Nanobody mutations against a bacterial lactoylglutathione lyase-like lyase

This site on a bacterial lactoylglutathione lyase-like lyase mixes oily and aromatic side chains with charges of both signs. A binder must cover the nonpolar surface without crowding it or stranding a charge away from water. All the structures here are computer models, and every binding outcome is a prediction drawn from them.

Target: MEIKKILTRLYVNDINTAIEFYKKLLNQDCDLRFKYTEMNLELAQIGNILILGGNHEALKPFKDTKATFLVDSVIEFREFLLKNDAVIVRDLKKVPTGMNLTVKHLDGTIVEYVEHKNINS

Starting nanobody: QVQLVESGGGLVQPGGSLRLSCAASGFTLSDFPVNWYRQVPGQGLEWVTSISTRGKTEYADSVKGRFTVSRDNPKSTVSLQMNSLKPEDTGVYYCMAVLDWRGGYGHWGQGTQVTVSS

Numbering is sequential along each chain, not by an antibody scheme. Each round mutates the baseline, the best design so far, and only an improvement is carried forward. Mutated residues are the nanobody's; the partners they touch are the target's.

Round 1 changes arginine 54 to glutamine in CDR2 and aspartate 100 to glutamate in CDR3. Arg54 forms a salt bridge with Glu38; Asp100 touches Val95 and hydrogen-bonds to Asn100. What is this likely to do to binding?

Prediction: Likely enhance it, and both mutations join the baseline. Gln54 has no steady partner, while the longer Glu100 keeps the hydrogen bond and reaches Val114 and His116. That reach may outweigh the lost salt bridge, though neither mutation is tested alone.

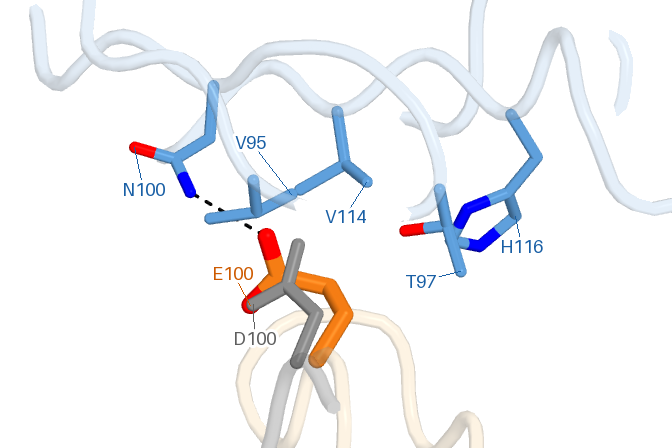
Aspartate 100 to glutamate near Asn100, Val114 and His116, with the old side chain gray, the new orange and target residues blue. Dashes in these pictures mark polar contacts in a single prediction; the text goes by what most predictions agree on, which may be fewer bonds.

Round 2 changes phenylalanine 32 to serine in CDR1 and arginine 102 to phenylalanine in CDR3. Phe32 rests on Pro96; Arg102 salt-bridges Glu112, and its backbone hydrogen-bonds to Thr68. Any binding penalty?

Prediction: Yes, a large one. No reliable complex emerges, perhaps because a ring contact and a charge pair disappear together.

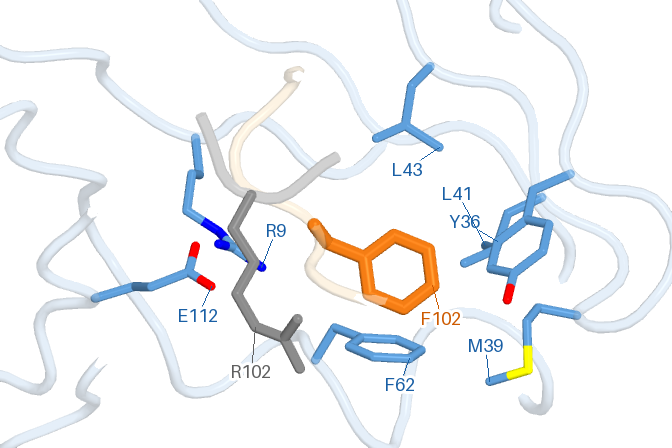
Arginine 102 to phenylalanine near Arg9 and Glu112.

Round 3 changes tryptophan 101 to tyrosine and glycine 104 to phenylalanine, both in CDR3. Trp101 lies against Phe34, Tyr36, Met39, Leu43 and Phe62; Gly104 grazes Leu7, Leu32, Gln45 and Leu50. Is this variant going to bind worse?

Prediction: Yes, far worse. Its placement is uncertain. Tyrosine may underfill the hydrophobic pocket, or phenylalanine may crowd the space beside glycine.

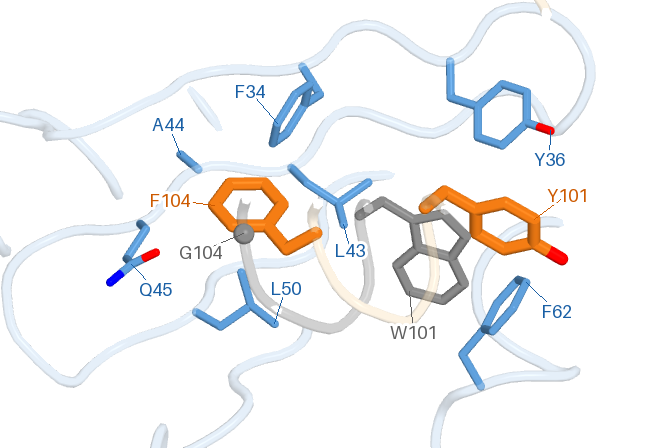
Tryptophan 101 to tyrosine and glycine 104 to phenylalanine near Phe34, Tyr36 and Leu50.

Round 4 changes glycine 103 to methionine in CDR3. Gly103 only skims Leu7, Gln45, Thr68, Leu70, Val114 and His116. Does this improve binding?

Prediction: Yes, greatly, and it joins the baseline. Met103 packs against Lys5, Leu7, Thr68, Leu70 and His116, so its flexible, nonpolar chain probably fills a vacant hollow. Elsewhere, the nanobody's Asn35 gains a hydrogen bond and its Glu100 loses the one to the target's Asn100.

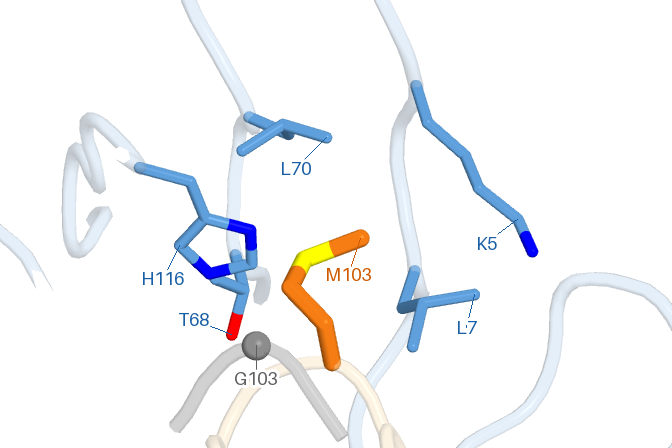
Glycine 103 to methionine among Lys5, Leu7, Thr68, Leu70 and His116.

Round 5 changes lysine 56 to proline in CDR2. Lys56 hydrogen-bonds to Asn40 and the Thr37 backbone. What is the likely effect on binding?

Prediction: Likely a steep decline. The model finds no convincing fit. Proline cannot donate hydrogen bonds and may also distort the loop.

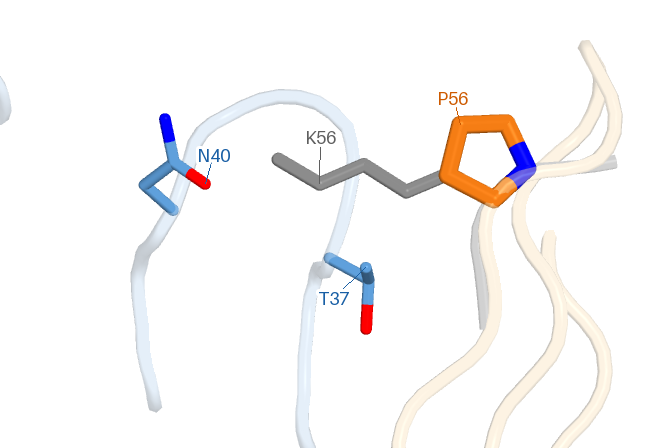
Lysine 56 to proline, overlaid on the baseline pose, near Thr37 and Asn40.

Round 6 changes aspartate 31 to tyrosine and proline 33 to glutamate in CDR1. Asp31 touches Pro96, and Pro33 sits against Tyr36. Is there a binding penalty?

Prediction: Yes, a heavy one. No trustworthy arrangement results. Glutamate may bring charge too near Glu38, or tyrosine may be too bulky.

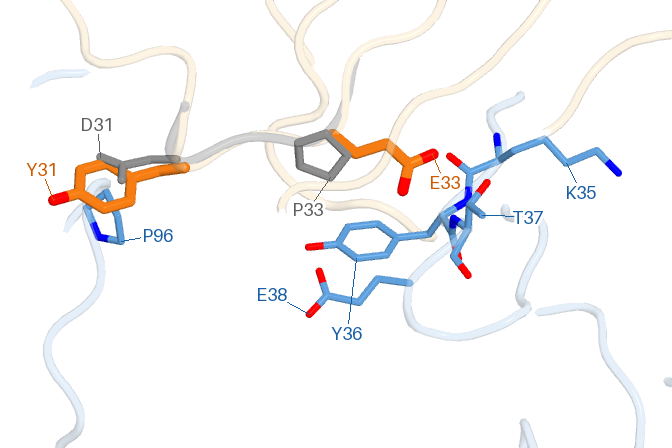
Aspartate 31 to tyrosine and proline 33 to glutamate, overlaid on the baseline pose, near Tyr36, Glu38 and Pro96.

Round 7 changes glutamine 54 to glutamate and, in CDR3, glycine 106 to alanine. Gln54 brushes Glu38, and Gly106 brushes Leu32. Will this variant bind worse?

Prediction: Yes, much worse. Ala106 packs against Leu32 and Glu54 finds no lasting partner, so the contacts do not explain the drop. Repulsion from Glu38 or loop strain is possible.

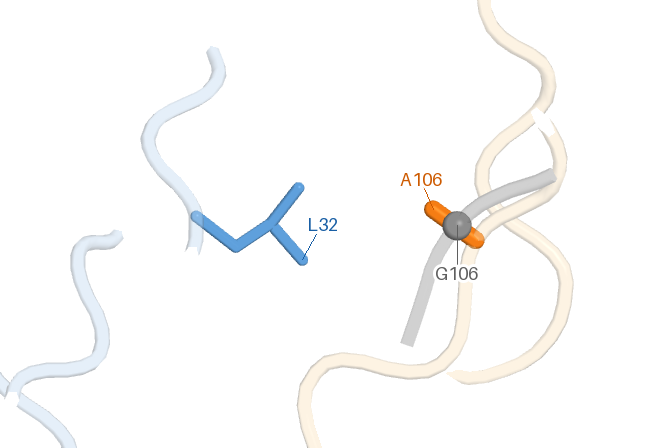
Glycine 106 to alanine beside Leu32.

Round 8 changes proline 33 to valine and, in CDR3, valine 98 to isoleucine. Both old residues touch Tyr36, and Val98 also meets Phe34. Does the pair improve binding?

Prediction: No, it makes binding far worse. The model cannot settle on a complex. Although both replacements are nonpolar, this aromatic surface may demand a precise shape.

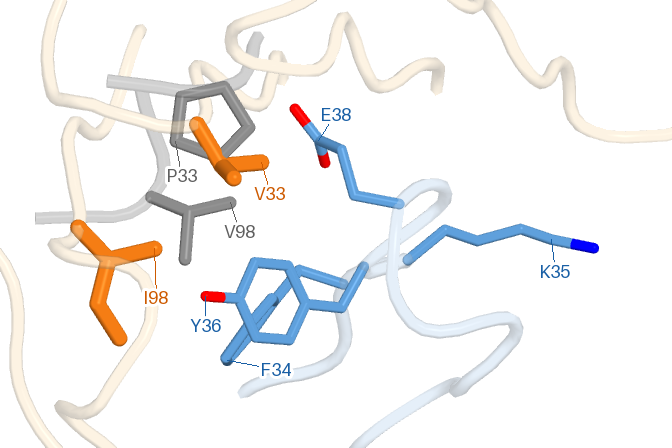
Proline 33 to valine and valine 98 to isoleucine near Phe34 and Tyr36.

Round 9 changes serine 50 to glutamate and lysine 56 to glutamine in CDR2. Both old residues hydrogen-bond to Thr37, and Lys56 also to Asn40. What is likely to happen to binding?

Prediction: It likely falls sharply. Glu50 keeps the Thr37 bond and touches Lys35, but Gln56 loses lysine's bonds. The nanobody shifts and its Glu58 parts from Lys35 and Thr37, suggesting that these polar contacts depend on one another.

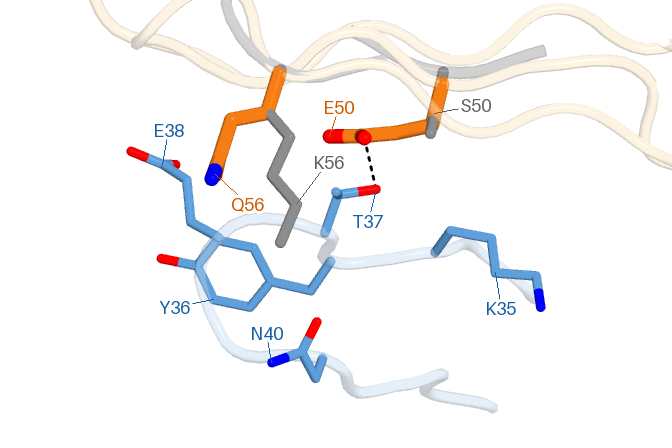
Serine 50 to glutamate and lysine 56 to glutamine near Lys35, Thr37 and Asn40.

Round 10 changes asparagine 35 to leucine in CDR1 and arginine 102 to lysine. Asn35 hydrogen-bonds to the Lys35 backbone; Arg102 pairs with Glu112. Any cost to binding?

Prediction: Yes, a large cost. The binding mode is unresolved. Leucine's side chain cannot hydrogen-bond, and lysine keeps the charge but lacks arginine's broad, flat tip; either could matter.

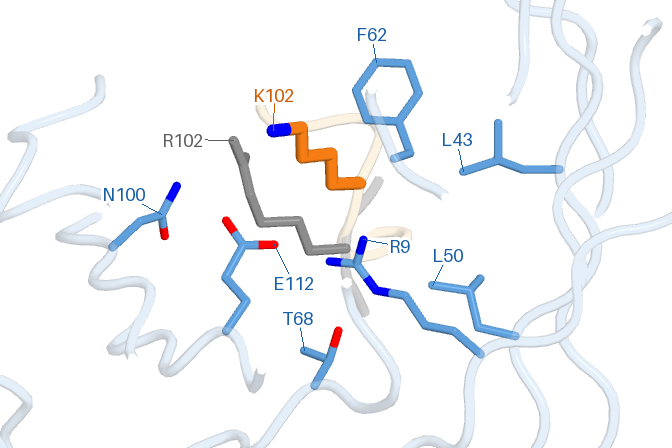
Arginine 102 to lysine near Arg9, Thr68 and Glu112.

Round 11 changes phenylalanine 32 to methionine and, in CDR2, serine 52 to arginine. Phe32 covers Pro96 and Thr97; Ser52 touches Glu38. Is binding going to be worse?

Prediction: Yes, by far. No dependable fit appears. Arginine could pair with Glu38 but may lack room, and methionine gives up the ring.

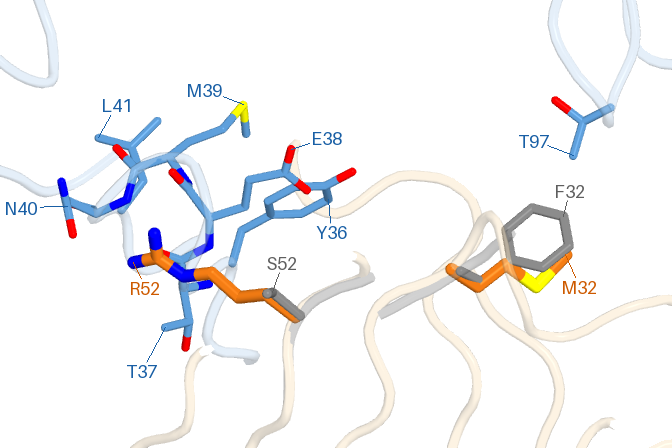
Phenylalanine 32 to methionine and serine 52 to arginine, overlaid on the baseline pose, near Glu38 and Thr97.

Round 12 changes glutamate 58 to arginine in CDR2 and leucine 99 to isoleucine in CDR3. Glu58 salt-bridges Lys35 and hydrogen-bonds to Thr37; Leu99 grazes Thr97. Does binding improve?

Prediction: No, it gets far worse. The nanobody's position becomes doubtful. Reversing the charge facing Lys35 is a plausible cause, though isoleucine may contribute.

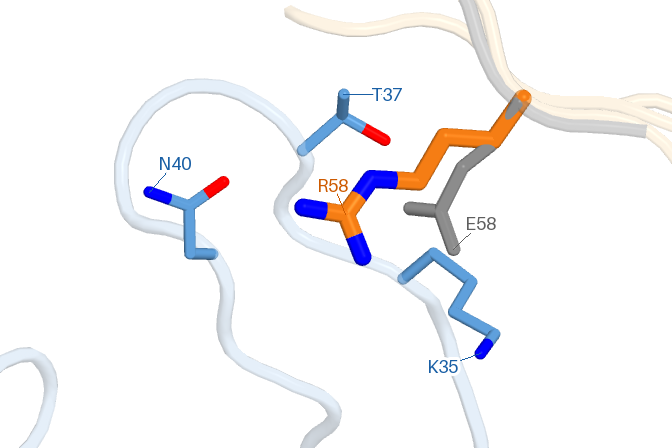
Glutamate 58 to arginine, overlaid on the baseline pose, near Lys35 and Thr37.

Round 13 changes leucine 99 to tyrosine. Leu99 makes only glancing contact with Thr97. What is this likely to do to binding?

Prediction: Likely diminish it greatly. No credible complex forms. So light a contact does not explain this; leucine may instead support the shape of CDR3.

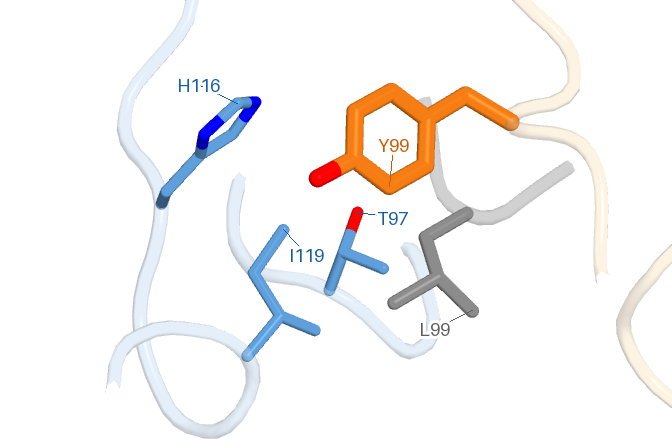
Leucine 99 to tyrosine, overlaid on the baseline pose, near Thr97, His116 and Ile119.

Round 14 changes valine 98 to arginine and glycine 104 to proline. Val98 rests on Phe34 and Tyr36; Gly104 skims nearby residues including Leu32 and Leu50. Any binding penalty?

Prediction: Yes, a severe one. The model cannot place the nanobody with confidence. Arginine may bury a charge, while proline restricts a backbone that may need glycine's freedom.

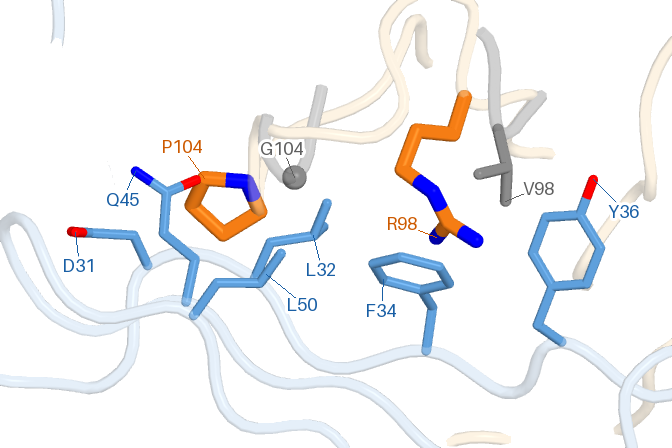
Valine 98 to arginine and glycine 104 to proline, overlaid on the baseline pose, near Phe34, Tyr36 and Leu50.

Round 15 changes arginine 102 to leucine. Arg102 touches Val114 and pairs with Glu112, but sits near the like-charged Arg9 and Arg90. Is this variant going to bind worse?

Prediction: Yes, far worse. It has no well-defined fit. This mutation stands alone, so arginine's reach and salt bridge apparently outweigh any repulsion.

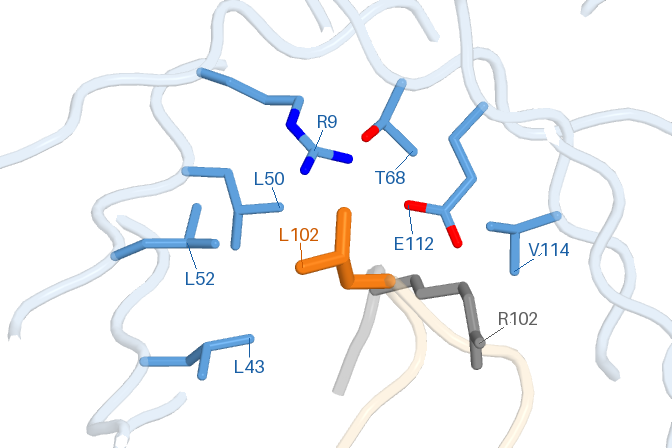
Arginine 102 to leucine near Arg9, Glu112 and Val114.

Round 16 changes methionine 96 to phenylalanine and leucine 99 to alanine in CDR3. Met96 lies on Leu32 and Phe34; Leu99 brushes Thr97. Does this improve binding?

Prediction: No, it makes binding much worse. Both replacements keep the same partners, leaving the loss unexplained by contacts. A rigid ring or reduced loop support could be responsible.

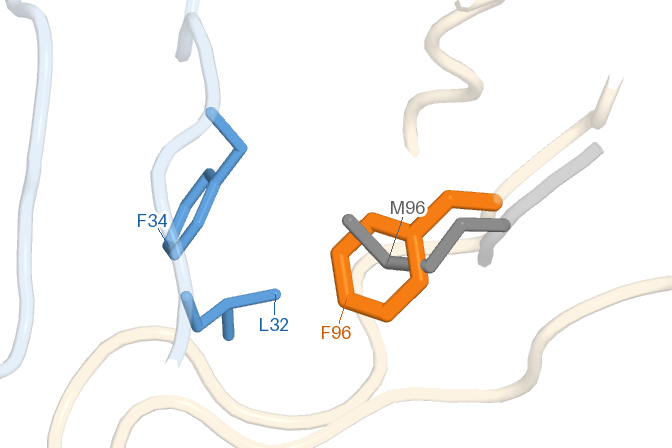
Methionine 96 to phenylalanine beside Leu32 and Phe34.

Round 17 changes glutamate 58 to tryptophan. Glu58 bonds with both Lys35 and Thr37. What is the likely effect on binding?

Prediction: Likely a large loss. The complex is poorly defined. Like arginine, tryptophan adds bulk and removes the negative charge, suggesting that Lys35 needs its acidic partner.

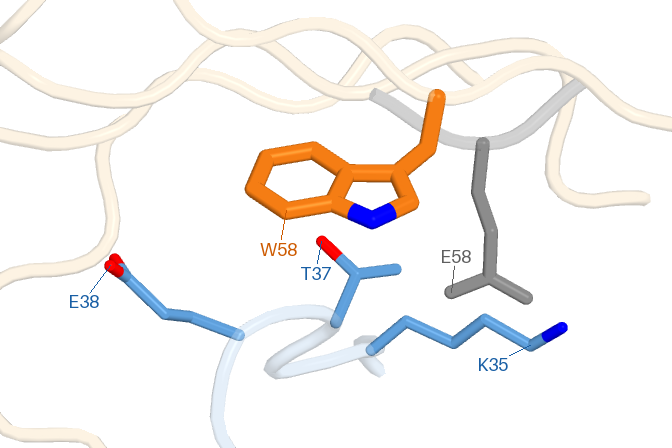
Glutamate 58 to tryptophan near Lys35, Thr37 and Glu38.

Round 18 changes tyrosine 105 to asparagine in CDR3. Tyr105 leans on Ile119. Is there a binding penalty?

Prediction: Yes, a large one. Asn105 leaves Ile119 and only grazes Leu32 and His116. A short polar group probably cannot replace the ring's nonpolar cover.

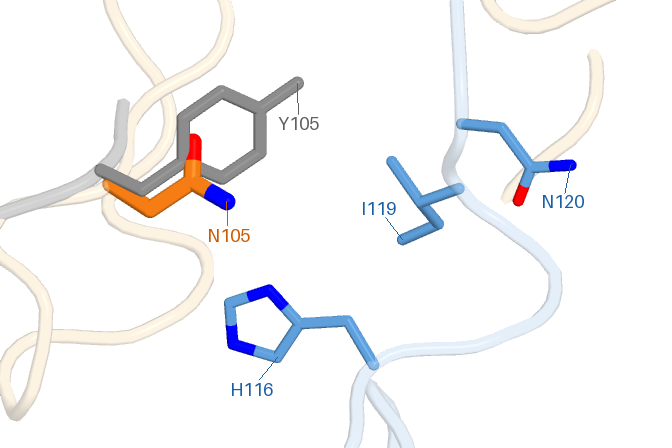
Tyrosine 105 to asparagine near His116 and Ile119.

Round 19 changes asparagine 35 to tryptophan and arginine 102 to glutamine. Asn35 bonds to the Lys35 backbone, and Arg102 to Glu112. Will this variant bind worse?

Prediction: Yes, far worse. No clear binding mode remains. Glutamine cannot form a salt bridge and tryptophan may crowd the backbone, but their effects cannot be separated.

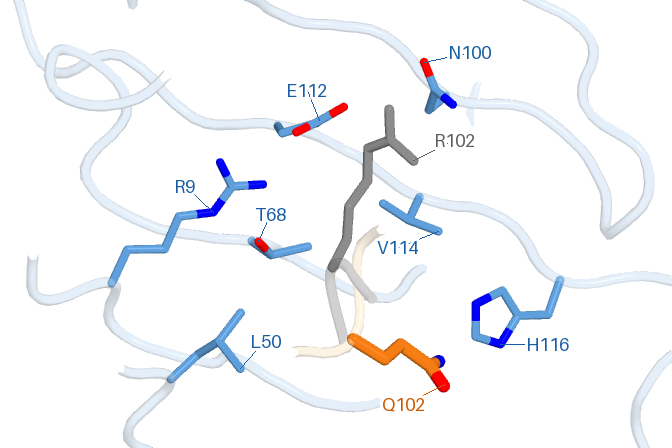
Arginine 102 to glutamine, overlaid on the baseline pose, near Thr68 and Glu112.

The best design is that of round 4, carrying arginine 54 to glutamine, aspartate 100 to glutamate and glycine 103 to methionine. It is predicted to bind far better than the start, with moderate confidence in the modelled interface.

Final nanobody: QVQLVESGGGLVQPGGSLRLSCAASGFTLSDFPVNWYRQVPGQGLEWVTSISTQGKTEYADSVKGRFTVSRDNPKSTVSLQMNSLKPEDTGVYYCMAVLEWRMGYGHWGQGTQVTVSS

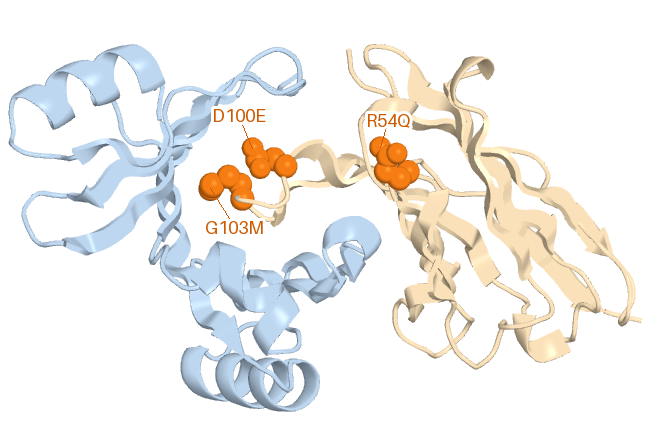
The final complex, target pale blue and nanobody pale orange, with mutated side chains as orange spheres.

The predictions favor a CDR3 that fills the target's nonpolar hollows: flexible methionine at 103 against Leu7 and Leu70, and a ring at 105 against Ile119. Trp101 in the Phe34, Tyr36 and Phe62 pocket and compact Val98 also look worth keeping, although they are only mutated alongside other residues.

Among the nanobody's polar positions, the predictions favor arginine at 102 for Glu112, an acid at 58 for Lys35, and lysine at 56 for Thr37 and Asn40. Glu100, which finally hydrogen-bonds to His116, accompanies an improvement, while the salt bridge from position 54 appears dispensable. They argue against removing the other charge pairs, putting proline at 56, or assuming that light contact means spare room: every variant that replaces the nanobody's Leu99, Gly104 or Gly106 is predicted to bind far worse.